Q: The target is a peptidase S24/S26A/S26B/S26C domain-containing protein from the Rhizobium/Agrobacterium group, possibly just one domain of it.

Target sequence: MTNLFPVPSTDKVFSNRFRIHPVEGDHMEPGLSERRDYVLLMPVQTYCCEGIYLFDLVPGGRGTLLRVQNILGGKVLLKSDNPAYSTERIMTRAEFEEVVLAYVVADIKVRDVMVLQQLCQDS

Starting minibinder, 66 residues: NRRRRERFFEEQRRRYGGEEITDGEHELADGRVVDDAELAAEDPAAAQAHFLRAIVRAIVAMERAR

Predicted starting complex, target first:
């Protein structure tokens, strides 16, 4: 599936396998909800651009989605979108690389999973 | 780092029953069998439809595992 989205190659590893991951936790509300939202993930080893990433911040945990902004000094700022959290973490690029799992390429909001299940069975 | 990521996604596969969008085989109208990359070159709309269908199947699998 490497050419389904004709995006130029970068230094970052492109997997032939994107991953669909359920949104777990409410750090990115209101935009991403734990109930029925999924994210299309591209596994990455480094920072590539500002956006939402999945992190391994708690060993054995399910991963944390946070917004990442570039800041001065070659560092990045990780933030929750949900105003109920005051999460702000500043990392060097090396620290970011130690904990990053994936970049969020798309979010997917499912409105009616039962209809999707029926359509998959009919094919 | 790389191995840690591999372990993370392996565990997610176990928990949710396979979250990857895998390559497939597709038979063209002329009888040739092609992979996803070849399909995208030959018939981009069909490749997009297949990719979207794979996403839906992955979501359905995860909903059943939740």
């Amino acid at each position: 599936m490497t050419n389904l989205f004709p995006v130029p190659s970068t230094d970052k590893v492109f997997s032939n396998r994107f991953r669909i991951h359920p949104v777990e936790g409410d750090h990115m509300e209101p935009g991403l909800s734990e109930r029925r939202d999924y994210v299309l993930l591209m596994p990455v080893q480094t920072y590539c651009c500002e956006g939402i990433y999945l992190f391994d911040l708690v060993p054995g945990g399910r991963g944390t989605l946070l917004r990442v902004q570039n800041i001065l000094g070659g560092k990045v700022l990780l933030k929750s979108d949900n105003p109920a959290y005051s999460t702000e973490r500043i990392m060097t690029r090396a620290e970011f690389e130690e904990v990053v799992l994936a970049y969020v390429v798309a979010d997917i909001k499912v409105r009616d999973v039962m209809v999707l299940q029926q359509l998959c069975q009919d094919s | 780092n790389r191995r840690r990521r591999e372990r993370f996604f392996e565990e997610q596969r176990r928990r949710y029953g396979g979250e990857e969008i895998t390559d497939g085989e597709h038979e063209l109208a002329d009888g040739r069998v092609v992979d996803d990359a070849e399909l995208a070159a030959e018939d981009p709309a069909a490749a997009q439809a297949h990719f979207l269908r794979a996403i839906v199947r992955a979501i359905v699998a995860m909903e059943r595992a939740r």

How does this design sit?

A: Every structure and binding outcome here is computed, not measured. In the binder's first helix, F8 and F9 rest against target L101 and its neighbors. A binder loop forms backbone hydrogen bonds with the target strand around F18 and I20. The third helix covers target I20, Y38 and L116. Each round is compared with the parent, the best design so far.

Q: With R2P and R5A, does the binder hold the target more or less avidly?

A: More avidly, by prediction, and this becomes the parent. Binder P2 settles against target Q45, which R2 only grazed. A5 gives up arginine's hydrogen bond to target V44, but binder N1 and R4 gain polar contacts with target E98. Proline suits a helix start, though neither edit can be credited separately.

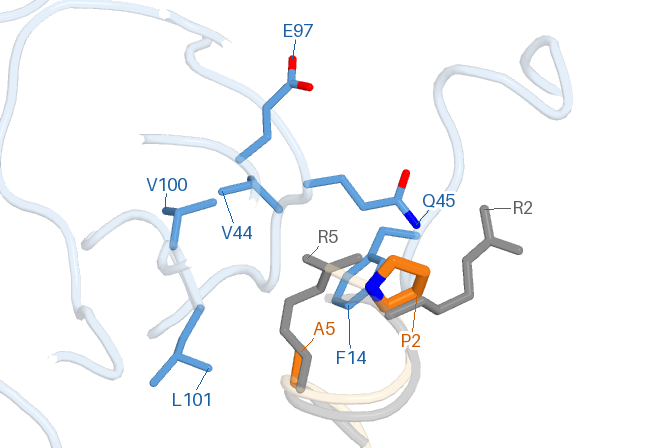
R2P and R5A near target V44, Q45 and L101, with old side chains gray, new ones orange and target residues blue. Here and below, any dashes link polar atoms that lie close in one sampled model; some don't hold up in repeat predictions, and the text doesn't count them.

Q: Would F8L with A41I disrupt binding?

A: Yes, predicted binding weakens. Binder F8 lies against target H21, L54, R62, G63 and L101; the smaller leucine loses H21, L54 and G63 as the pose shifts. I41, in the second helix, only brushes target D11. The lost ring is a plausible cause.

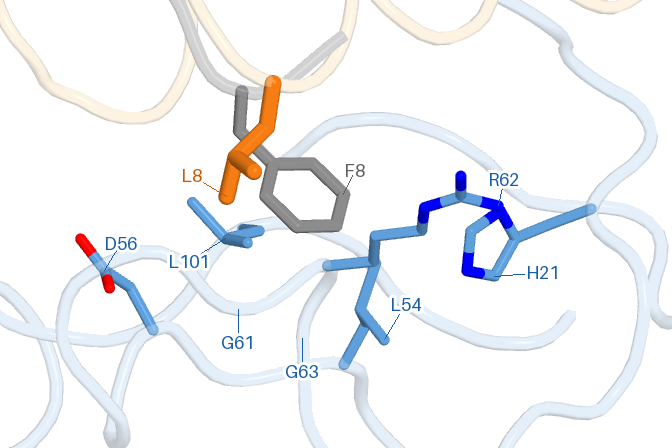
F8L among target H21, L54, R62 and L101.

Q: Is F8I with I59M better, worse or a tie?

A: Far worse, with no reliable placement predicted. The edits replace both the binder's F8 ring and the isoleucine against target Y38, I108 and V110, so either could be responsible.

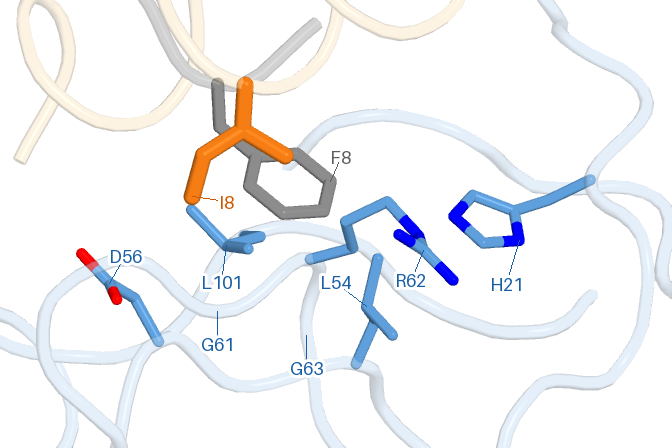
F8I among target H21, L54, G63 and L101.

Q: What would you anticipate from A5R with E19T?

A: Essentially no predicted change, so the parent stays. Binder R5 regains its hydrogen bond to target V44. In the loop, T19 loses glutamate's hydrogen bond to target H21 but keeps the backbone bond to target I20, which needs no particular side chain.

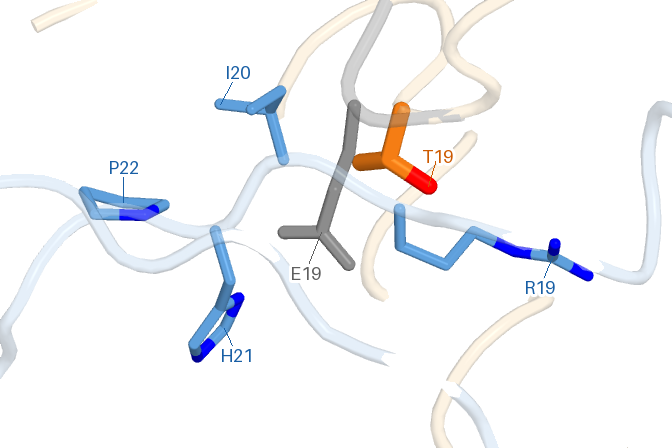
E19T beside target R19, I20 and H21.

Q: Would A5P with E19I loosen the grip?

A: No, the modelled grip is about the same, and neither edit is kept. Binder P5 leans on target L101, and I19 touches target R19 while preserving the backbone bond. Both positions seem tolerant.

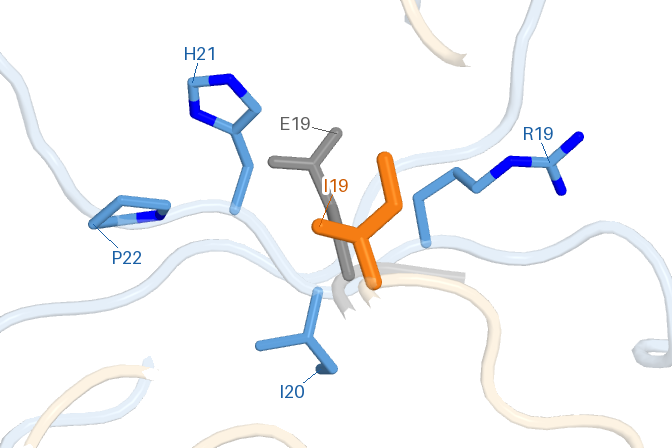
E19I beside target R19, I20 and H21.

Q: Does T22I bind more or less avidly?

A: More avidly, the prediction says, and it is carried forward. Binder T22 had no steady contact. Isoleucine lies against target F18, R19 and I20 and forms a backbone hydrogen bond with F18. The pose shifts, and binder E20 now pairs with target I20. A branched, nonpolar side chain probably suits both strand pairing and this greasy surface.

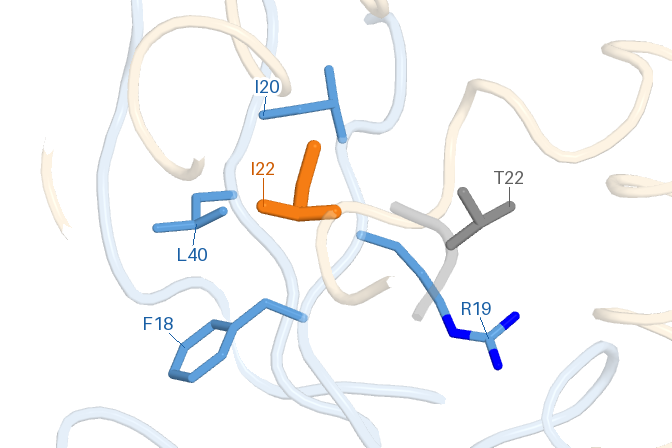
T22I by target F18, R19 and I20, with the old binder laid onto the new pose.

Q: Would P2A with E20P disrupt binding?

A: Yes, severely, in the model. Binder position 2 grazes target Q45 either way, but P20 loses the backbone bond to target I20. Proline has no amide hydrogen to donate, making it the likelier culprit.

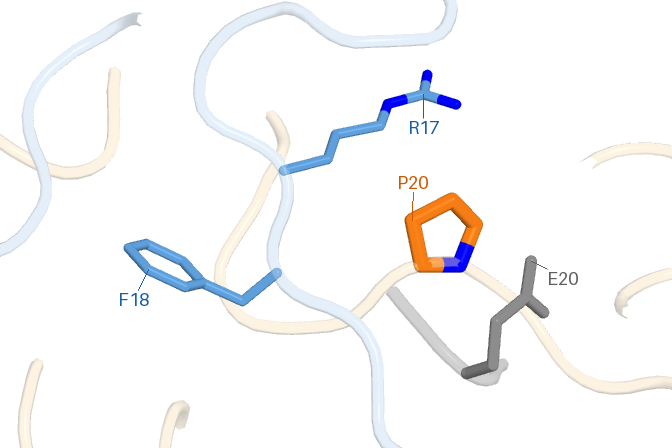
E20P near target R17 and F18, with the old binder laid onto the new pose.

Q: How would you tag F8M with R64H?

A: Far worse; the prediction finds no convincing pose. Binder R64 hardly reached target Q121, so suspicion falls on swapping the well-seated F8 ring for flexible methionine.

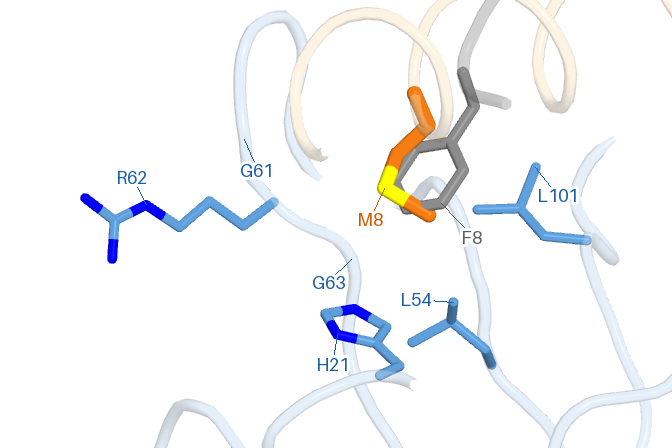
F8M among target H21, L54, R62 and L101.

Q: What do you anticipate from F8L alone?

A: A large predicted decline. Leucine merely skims target H21, L54, G63 and L101, and binder F9 loses L101 too. This isolates position 8: hydrophobicity alone seems insufficient without the broad, flat ring.

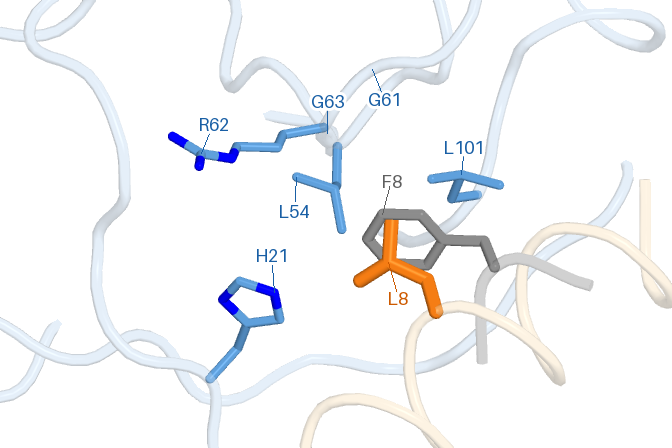
F8L on its own among target H21, L54, G63 and L101.

Q: Would N1S cost the binder its grip?

A: No, the computed grip holds about level, and the parent stays. At the binder's tip, serine loses asparagine's side-chain hydrogen bond to target E98. The pose shifts, and backbone bonds to target E97 and E98 may compensate.

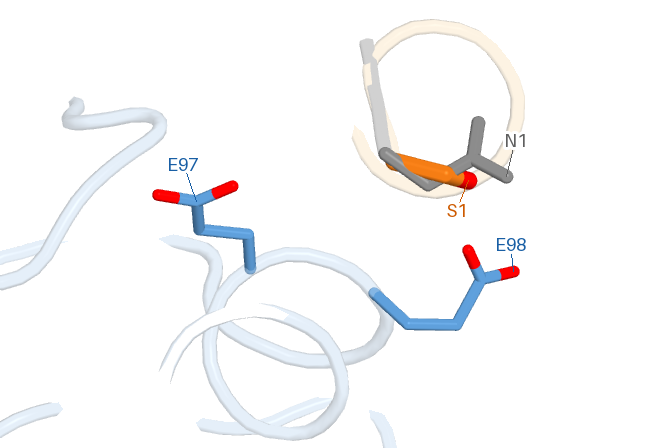
N1S beside target E97 and E98.

Q: Is M62A a more or less avid binder?

A: Less avid, as modelled. From the third helix, binder M62 reaches target I20, H21, P22 and Y38. Alanine reaches only Y38, probably leaving a gap that the long nonpolar chain filled.

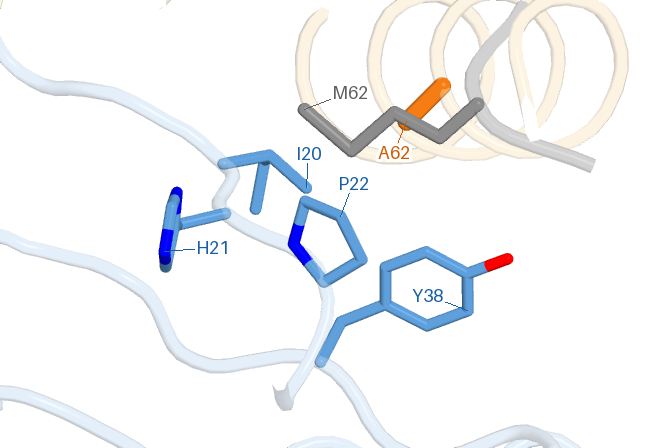
M62A by target I20, H21, P22 and Y38.

Q: Does Y16M disrupt binding?

A: Yes, binding is predicted to weaken. At the end of the binder's first helix, both side chains touch target P22, but the pose shifts and binder E20 loses its backbone bond to target I20. An aromatic ring against proline may hold the loop's entrance steadier.

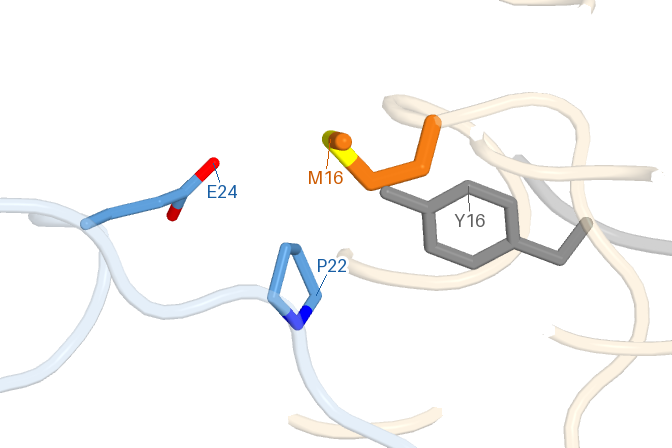
Y16M near target P22 and E24, with the old binder laid onto the new pose.

Q: Better, worse or a tie for A58I with I59V?

A: Better, by prediction, and both edits join the parent. Binder I58 puts more nonpolar bulk against target I20, while V59 keeps target Y38 and trades V110 for I108. Nearby, binder F51 gains target F18. The third helix may sit more snugly, though the edits' shares are unknown.

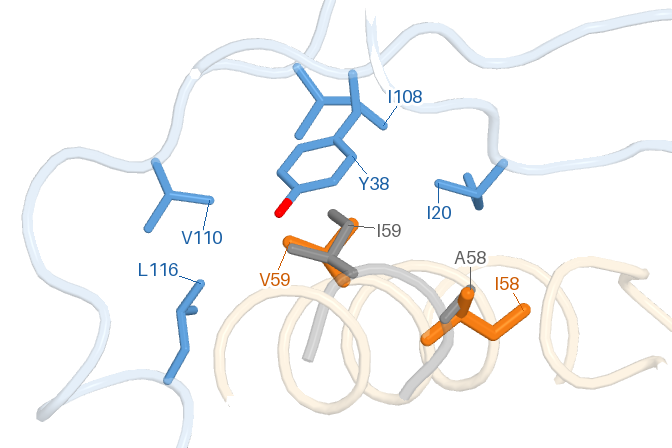
A58I and I59V facing target I20, Y38, I108 and V110.

Q: What would you expect of G24S?

A: A predicted decline. Neither residue in this binder loop makes steady target contact, so direct contacts don't explain it. The pose shifts; perhaps the loop needs a bend that glycine makes easily.

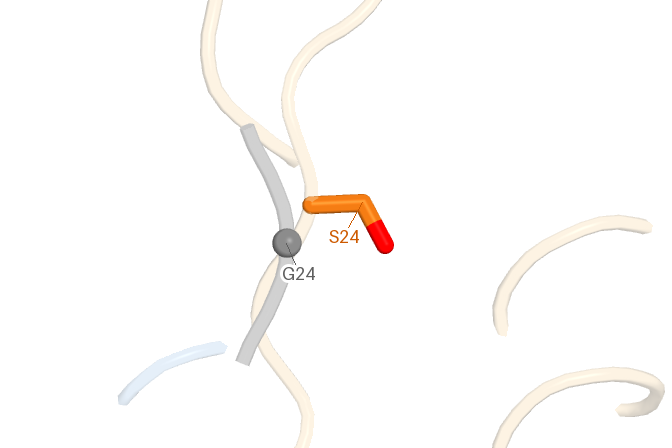
G24S, with no target residue close enough to draw.

Q: Would D23E loosen the grip?

A: No, the predicted grip tightens, giving a new parent. Both acids in this binder loop form a salt bridge with target R17. Glutamate's extra reach may ease that pairing, but the contacts show no clear reason for the gain.

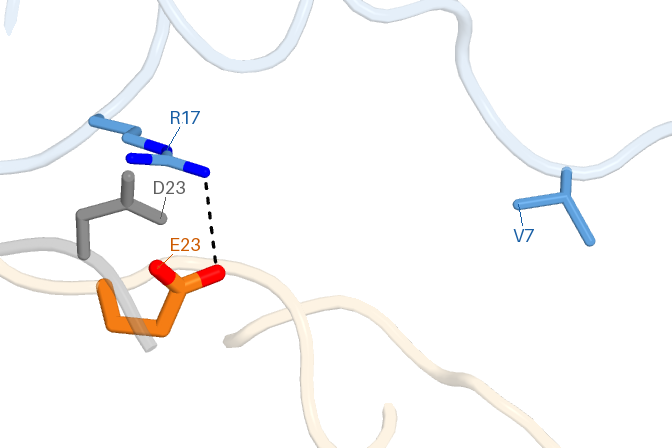
D23E near target V7 and R17.

Q: Does I55V bind more or less avidly?

A: Less avidly, in the model. Binder I55 spans target I20 and I108 from the third helix, whereas the shorter valine reaches only I20. The binder's E23 salt bridge also goes. This spot appears to need the extra carbon.

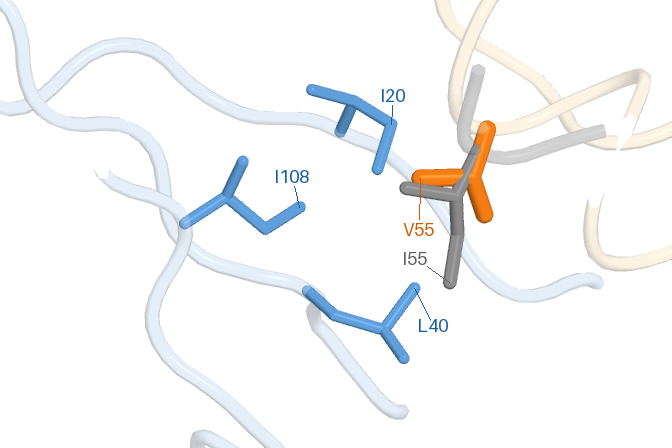
I55V among target I20, L40 and I108.

Q: Would N1S with E6I disrupt binding?

A: Yes, predicted binding falls. Binder S1 keeps the backbone bonds to target E97 and E98. In the first helix, E6 had no steady partner and I6 touches target F14, but binder I22 loses target I20 and the E23 salt bridge disappears. N1S was neutral on an earlier parent, which casts suspicion on E6I.

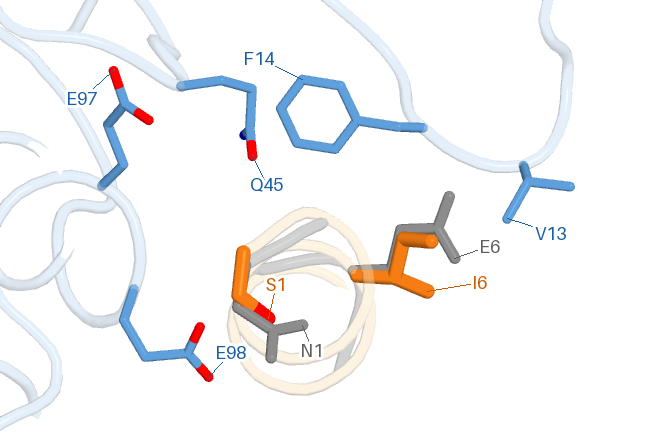
N1S and E6I with target V13, F14, E97 and E98.

Q: Which tag does I21D get?

A: Far worse, as computed. In the binder's pairing loop, I21 lies along target R17 and R19, while aspartate scarcely meets target F18 and R19. Opposite charge is evidently not enough: isoleucine probably covers the arginines' hydrocarbon stems and favors the strand shape better.

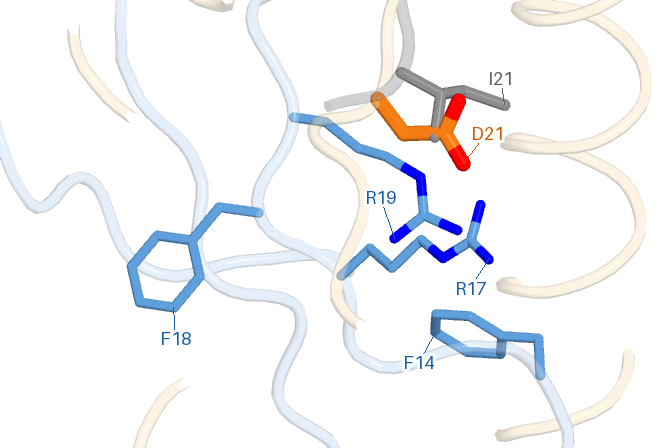
I21D near target R17, F18 and R19.

Q: What do you anticipate from E6I alone?

A: A steep predicted decline. Binder I6 picks up target V13, while binder I22 again loses target I20. These small changes don't explain the size of the drop, but a new hydrophobic contact is clearly no guarantee of improvement.

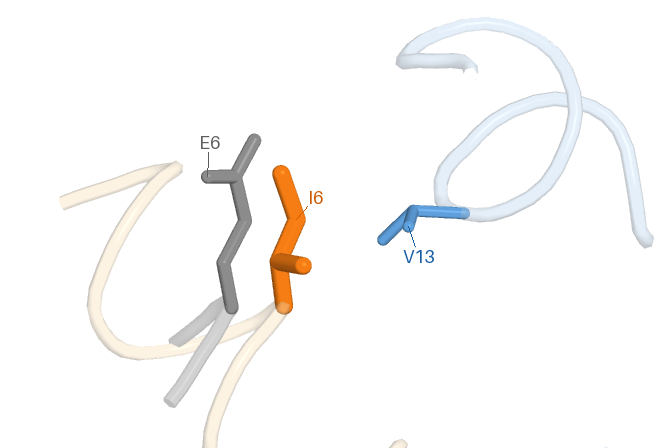
E6I beside target V13.

Q: Which design comes out best overall?

A: The one carrying R2P, R5A, T22I, D23E, A58I and I59V. It is predicted to bind far better than the start, with a confidently modelled interface.

Final sequence: NPRRAERFFEEQRRRYGGEEIIEGEHELADGRVVDDAELAAEDPAAAQAHFLRAIVRIVVAMERAR

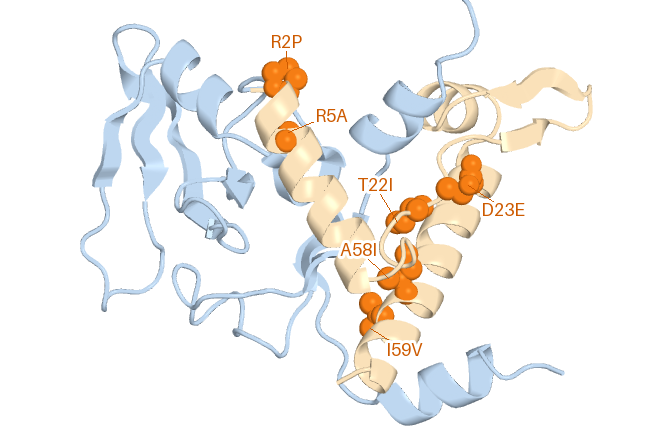
The final complex, target pale blue and binder pale orange, with side chains that differ from the start as orange spheres.

Q: So what does this target want from a binder?

A: The predictions favor aromatic rings in the first helix: F8 against target L54, G63 and L101, and Y16 against target P22. They favor a loop whose backbone pairs with target F18 and I20, with branched nonpolar side chains at binder positions 21 and 22, glutamate at 23 facing target R17, and glycine at 24. In the third helix, they favor I55, M62 and the I58 and V59 pair covering target I20, Y38 and I108.

Binder positions 1, 5 and 19 look more forgiving. The predictions argue against replacing either ring with a nonaromatic chain, shortening binder residues 55 or 62, and placing aspartate at 21, isoleucine at 6 or, probably, proline at 20.